# Substitutions in a minibinder against a phage tail assembly chaperone

The target is a phage tail assembly chaperone from Pseudomonadaceae.

Target sequence: MAKIRIAQNATFTAPVLIPIVGSTPEKVEFTFKYRDRAELAALFDEWNEKRKKAQAALGDKPSWSEIVAVDTEQQTQQIKDLVVSWGFDDEYSDANIVAFVKSCQGAAEAVVKAHEGAYSQARLGN

Starting binder: GETTAFRFKDGSVVYVRRDDDKYQVLAVGKDAKSIRPESREIDGIRVDIKRTGENTVTVRIRDKDGKSAVARFDQSNPNKPSFQTARVDDPNV

Here is the predicted structure of the unmutated complex.
Amino acid sequence: MAKIRIAQNATFTAPVLIPIVGSTPEKVEFTFKYRDRAELAALFDEWNEKRKKAQAALGDKPSWSEIVAVDTEQQTQQIKDLVVSWGFDDEYSDANIVAFVKSCQGAAEAVVKAHEGAYSQARLGN
Amino acid sequence: GETTAFRFKDGSVVYVRRDDDKYQVLAVGKDAKSIRPESREIDGIRVDIKRTGENTVTVRIRDKDGKSAVARFDQSNPNKPSFQTARVDDPNV
Repeated sequence: MAKIRIAQNATFTAPVLIPIVGSTPEKVEFTFKYRDRAELAALFDEWNEKRKKAQAALGDKPSWSEIVAVDTEQQTQQIKDLVVSWGFDDEYSDANIVAFVKSCQGAAEAVVKAHEGAYSQARLGN
Repeated sequence: GETTAFRFKDGSVVYVRRDDDKYQVLAVGKDAKSIRPESREIDGIRVDIKRTGENTVTVRIRDKDGKSAVARFDQSNPNKPSFQTARVDDPNV
């Protein structure tokens, strides 16, 4: 019987509800890096600082393509920061992460939501 | 359609692009608890931002012709980006 330890470099899995246009969202299992409370806070601070820099660089009248490019890059990085592997048939790679983000509106939102849900344990995902 | 950045005092930025019968909206900001009701008007478009739930931020867009749209964002993680397309429908929504 396995002993329970304070995790270091541990991972965990959770289903991500992938939005599908015109149908019920599909569940795909993702494997996440475990982070403790302090590590998550530091990560979220880093995401916030990157966001602030990107907002400043875009200016007041950015093109929509510039906004989408920045958003794509940010979503891709957030997925890479949280995820080790995924249950898609496609290989888990930088190129396929970008493809996922481009093809699925709200990809990073879905991933982050599943990650948050796994930490709650008592909360049932939808 | 033209994209305009609406910058708010709390550090939030809402990017709004209008096409005929819809608005594309990207809200980039802090968590819902730090959002204060604020309105900005640029080039005949008025954007209102406010907290409408524990983790919900609502952006209301109204143009000079009286057409409006509403986008709602989940801000439970203050650093995640949010993107929505909001259809022009009921000006009271």

Every structure and every effect on binding described here comes from computation, not experiment.

## Design 1: G11H, V28S and K80L

Q: What effect do G11H, V28S and K80L have on the starting binder's affinity for the target?

A: Predicted affinity increases greatly. The binder, which initially has no reliable placement, now docks. Its H11 lies against target K52 and makes a backbone hydrogen bond to R51. Binder S28 hydrogen-bonds to target Q55, while binder L80 meets target E109 and V112. Their separate contributions are unknown. All three pass into the parent sequence, the best design so far, on which each new design is built and judged.

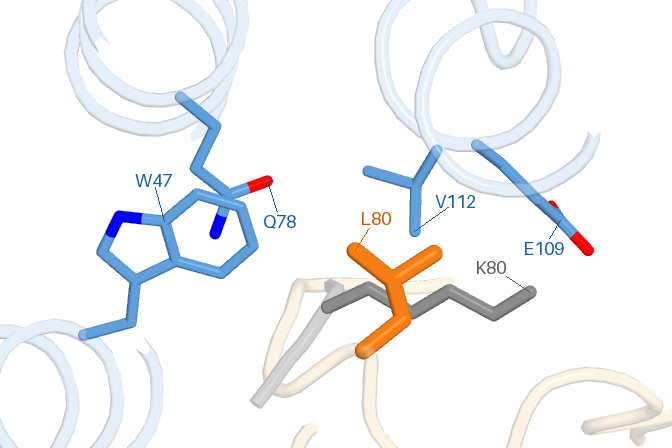
K80L with target W47, Q78, E109 and V112, showing the old side chain in gray, the new one in orange and target residues in blue. Here and below, any dashes link polar atoms that lie close in one sampled model; the discussion ignores those that don't recur across predictions.

## Design 2: Y15V and P81L

Q: How would Y15V and P81L change engagement with the target?

A: They weaken predicted engagement sharply. In the parent sequence, Y15 rests against target L58, P62 and I67, and binder P81 against target W47 and N48. The variant cannot be placed reliably. Valine may be too short to cover the tyrosine's hydrophobic patch, although losing proline's rigidity could also matter.

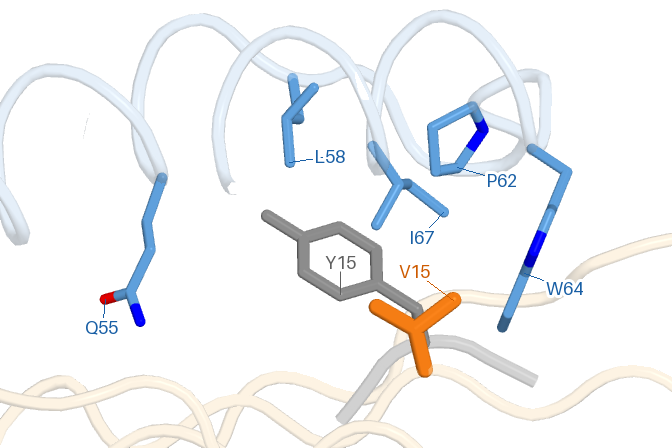
Y15V with target Q55, L58, P62, W64 and I67.

## Design 3: S28D

Q: Does binding get worse or better with S28D?

A: Worse, according to the prediction. Aspartate keeps serine's hydrogen bond to target Q55 and adds packing against R51 and Q55, so the contacts do not explain the decline.

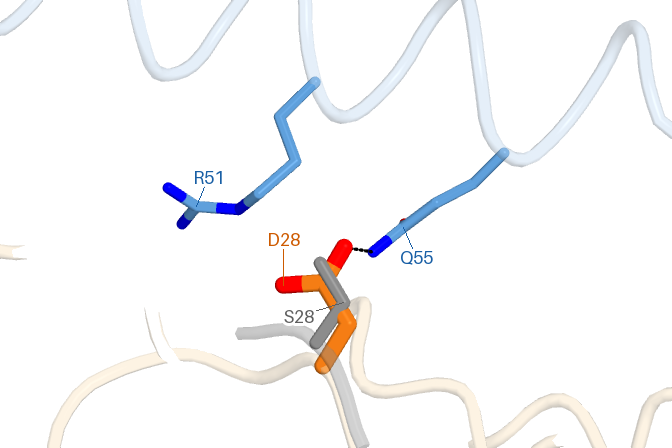
S28D beside target R51 and Q55.

## Design 4: T3F and S12Y

Q: True or false: T3F with S12Y strengthens binding.

A: False; modelled binding gets much weaker. Binder T3 originally touches target P62 and W64, whereas binder S12 has no consistent partner. With both enlarged, no dependable complex emerges, perhaps because one or both rings are too bulky.

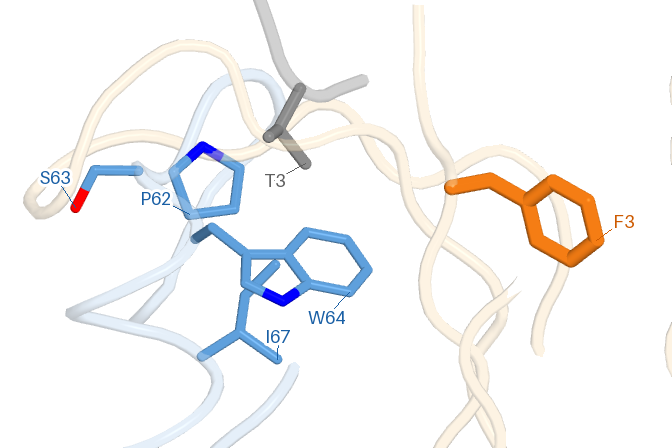
T3F laid onto the parent sequence's pose, with target P62, S63, W64 and I67.

## Design 5: L26A and I42K

Q: What effect do L26A and I42K have on affinity?

A: Computed affinity increases. Binder position 42, previously without a steady partner, forms a salt bridge with target D60. The smaller A26 still reaches target W64 but lets go of I67. Elsewhere, binder N77 and N79 gain hydrogen bonds to target Q78 and R51 respectively, and binder L80 trades target V112 for Q74. The new charge pair plausibly helps, but neither substitution is tested alone. Both join the parent sequence.

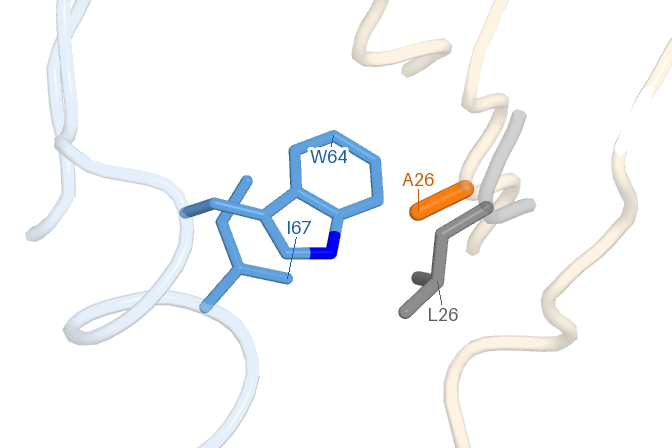
L26A with target W64 and I67.

## Design 6: V13L

Q: How would V13L change engagement with the target?

A: It is predicted to weaken engagement greatly. Either side chain touches target Q55, but binder T4, A5 and H11 lose hydrogen bonds to target K61, D60 and R51 respectively. Binder Y15 gains one to the backbone of target G59, and binder D74 pairs with target K113 while nearing the like-charged E109. The longer leucine may push the binder's sheet out of alignment.

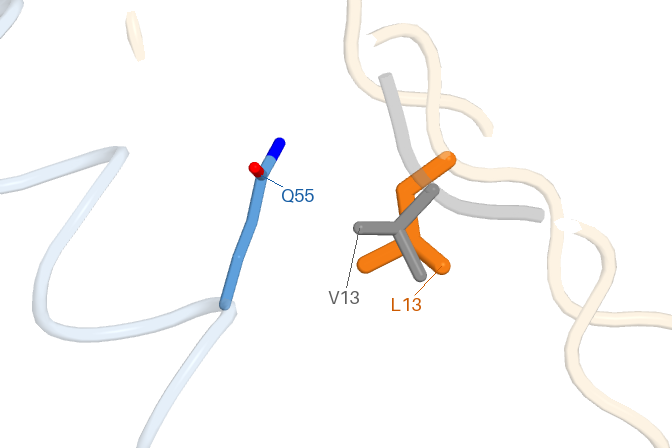
V13L next to target Q55.

## Design 7: N79M

Q: Does binding get worse or better with N79M?

A: Worse, in the model. Binder N79 touches target W47 and N48 and hydrogen-bonds to R51; methionine only leans on target F44 and N48. Nearby, binder S76 loses its hydrogen bond to target E109, and binder L80 moves from target Q74 and Q75 to E109. The polar amide may help position this loop.

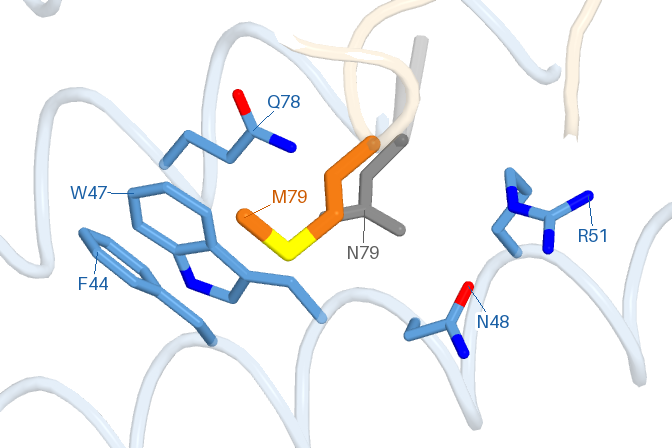
N79M among target F44, W47, N48, R51 and Q78.

## Design 8: H11G and N77S

Q: True or false: H11G with N77S strengthens binding.

A: False; predicted binding gets weaker. Glycine retains the backbone hydrogen bond to target R51 but loses the one to Q55, and has no side chain to lay against K52. Binder position 77 exchanges a hydrogen bond to target Q78 for contact with V112. Either loss could contribute.

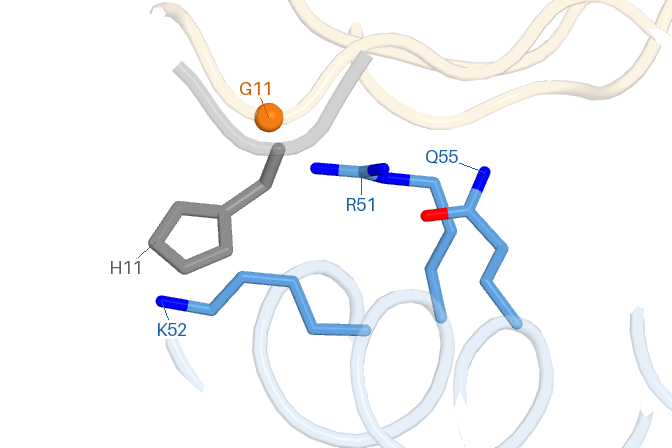
H11G with target R51, K52 and Q55.

## Design 9: E2Y and N79V

Q: What effect do E2Y and N79V have on affinity?

A: Expected affinity decreases. Binder E2 forms a salt bridge with target K61, which tyrosine merely grazes. Binder V79 touches target F44 instead of W47 and N48 and loses the hydrogen bond to R51. This echoes N79M and suggests the amide matters, though the two substitutions are not separated here.

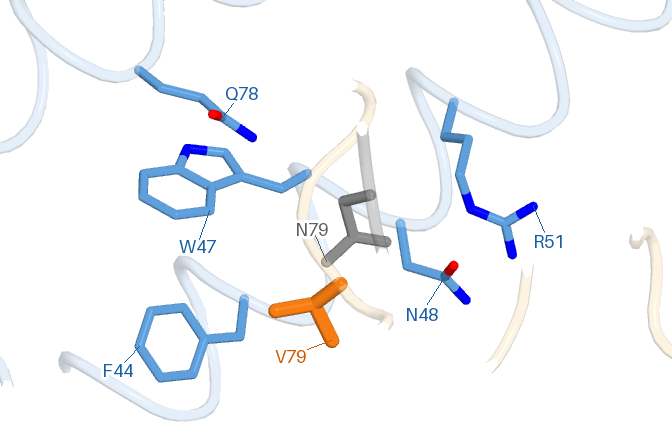
N79V with target F44, W47, N48, R51 and Q78.

## Design 10: H11Y and L80Q

Q: How would H11Y and L80Q change engagement with the target?

A: They weaken modelled engagement. Tyrosine preserves histidine's contacts. Binder L80 lies along target Q74, Q75 and Q78, whereas glutamine touches Q75 and E109 and hydrogen-bonds to the latter's backbone. Binder D74 also approaches the like-charged target E109. Poorer nonpolar packing at position 80 is a possible cause, but H11Y cannot be excluded.

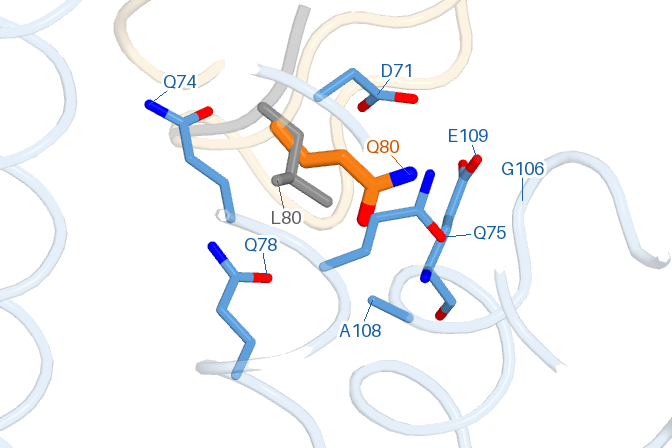
L80Q with target residues including Q74, Q75, Q78 and E109.

## Design 11: H11G, S76P and L80F

Q: Does binding get worse or better with H11G, S76P and L80F?

A: Much worse, by prediction. Glycine loses histidine's backbone hydrogen bonds to target R51 and Q55, and proline loses serine's hydrogen bond to target E109. Binder F80 leaves target Q74 and Q75 to cover Q78, A108, E109 and V112, while binder N77 and N79 lose their hydrogen bonds. The new aromatic packing apparently cannot offset these polar losses.

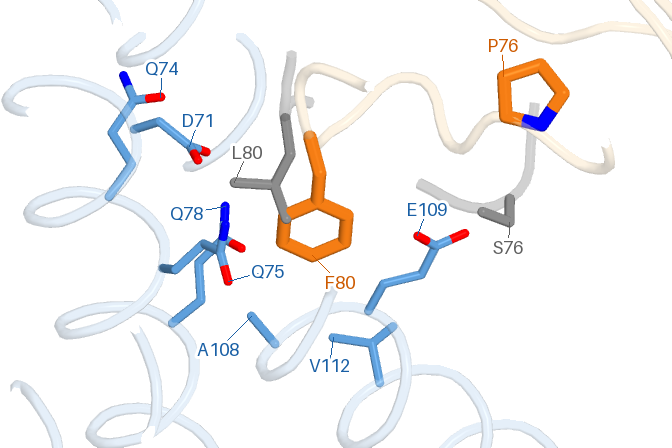
L80F and S76P with target residues including Q78, A108, E109 and V112.

## Design 12: A26Y, S28Y and G29E

Q: True or false: A26Y, S28Y and G29E together strengthen binding.

A: False; computed binding gets far weaker. Binder Y26 extends beyond target W64 to I67 and hydrogen-bonds to D71. Binder Y28 presses against target R51 and Q55, hydrogen-bonding to N48 instead of Q55. Binder position 29 goes from faint contact to no steady contact. Meanwhile, binder H11 and S76 lose hydrogen bonds to target R51 and E109, so the large rings may gain their contacts by displacing others.

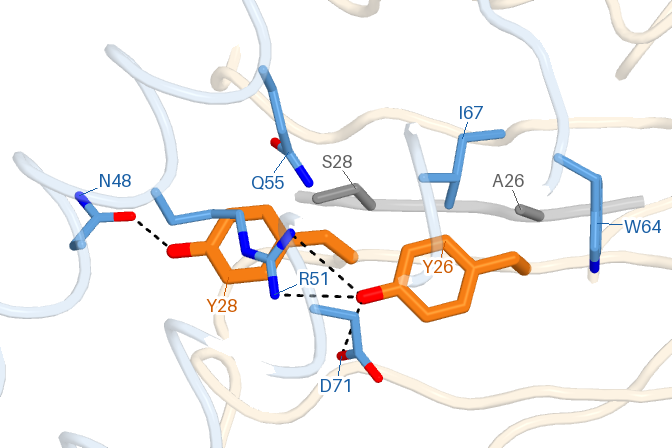
A26Y and S28Y with target N48, R51, Q55, W64, I67 and D71.

## Design 13: E2D, Y15L and K42R

Q: What effect do E2D, Y15L and K42R have on affinity?

A: Predicted affinity falls steeply. In the parent sequence, E2 and K42 form salt bridges with target K61 and D60, and binder Y15 covers target P62 and I67. The variant preserves both charges yet finds no convincing placement. As with Y15V, removing the ring is a suspect, although neither design isolates it.

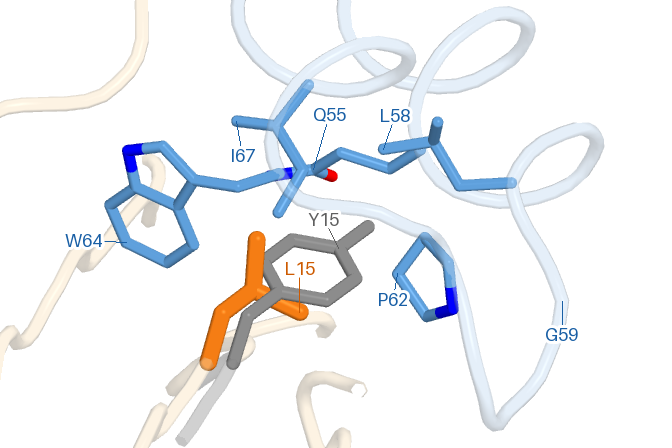
Y15L with target residues including L58, P62, W64 and I67.

## Design 14: A27L and P81F

Q: How would A27L and P81F change engagement with the target?

A: They strengthen predicted engagement. Binder P81 by now rests on target D71. Phenylalanine spreads across target L58, I67, V70 and D71 and adds a backbone hydrogen bond to D71, while binder L80 gains target A108. Covering this largely hydrophobic helix face probably helps. Binder position 27 has no steady contact before or after, but could act indirectly. Both substitutions are carried forward.

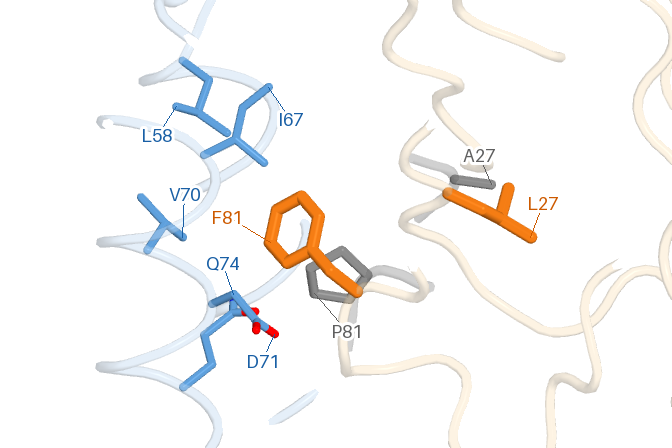
P81F and A27L with target L58, I67, V70, D71 and Q74.

## Design 15: E2D

Q: Does binding get worse or better with E2D alone?

A: Better, the model predicts. The shorter aspartate gives up the salt bridge with target K61 and only brushes P62. However, binder G1 and T3 gain backbone-to-backbone hydrogen bonds with target K61 and P62 respectively, and T3 also bonds to the backbone of target W64. Releasing the salt bridge may let the binder's N-terminus settle along the target loop. E2D joins the parent sequence, and seems unlikely to explain design 13 by itself.

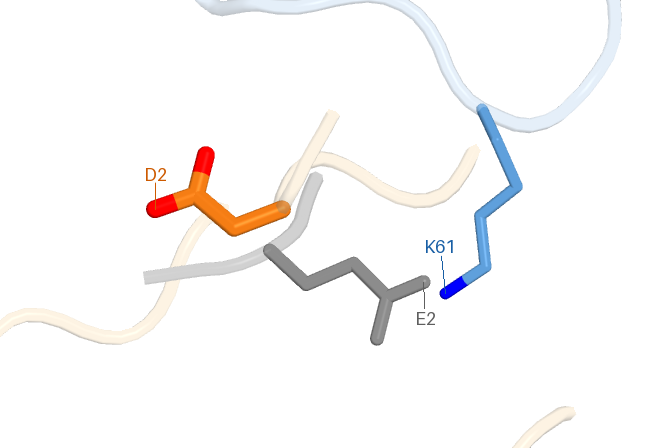
E2D near target K61.

## Design 16: T3I, H11T and S76R

Q: True or false: T3I, H11T and S76R together strengthen binding.

A: False; binding is expected to weaken. Isoleucine still lies against target P62, W64 and I67 but lacks T3's hydrogen bonds, and binder G1 and T4 lose theirs to target K61. Binder T11 keeps histidine's contacts and adds a hydrogen bond to target R51, while binder R76 has no lasting partner. The disrupted N-terminal bonding is a plausible cause.

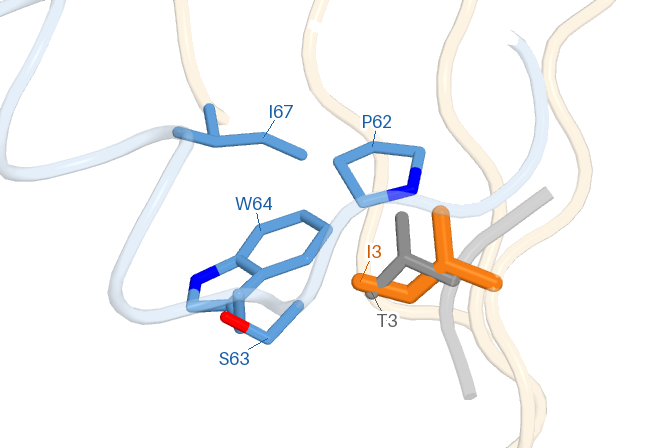
T3I with target P62, S63, W64 and I67.

## What this target wants from a binder

Design 15 is the best overall, with far stronger predicted binding than the start. It carries E2D, G11H, L26A, A27L, V28S, I42K, K80L and P81F.

Final binder: GDTTAFRFKDHSVVYVRRDDDKYQVALSGKDAKSIRPESREKDGIRVDIKRTGENTVTVRIRDKDGKSAVARFDQSNPNLFSFQTARVDDPNV

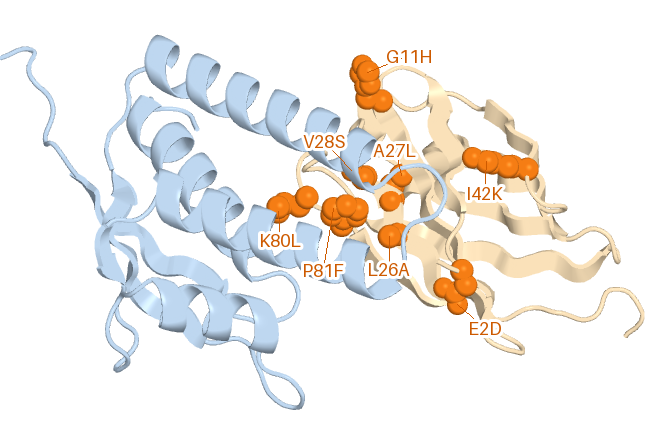
The final complex, with the target in pale blue, the binder in pale orange and side chains that differ from the start as orange spheres.

The predictions favor aromatic cover for the target's hydrophobic surface at L58, P62, W64, I67 and V70, supplied by binder Y15, F81 and F83. Alongside these, a small alanine at binder position 26 meets target W64, and leucine at 80 spans target Q74, Q75, Q78, A108 and E109.

At the target's loop, they favor backbone hydrogen bonds from binder G1, T3 and A5, with aspartate preferred to glutamate at position 2. Complementary charges surround these bonds: binder R7 and K42 pair with target D60, and binder D43 with target K61. Around target R51, K52 and Q55, the favored binder has polar H11, S28 and N79 and a compact V13.

The predictions disfavor leucine at binder position 13, aspartate at 28 and nonpolar replacements at 79. With less certainty, because the substitutions come in groups, they also argue against removing the ring at 15, placing glycine at 11, or adding bulk at 3, 26 and 28. Extra local contact tends not to pay when it costs hydrogen bonds elsewhere.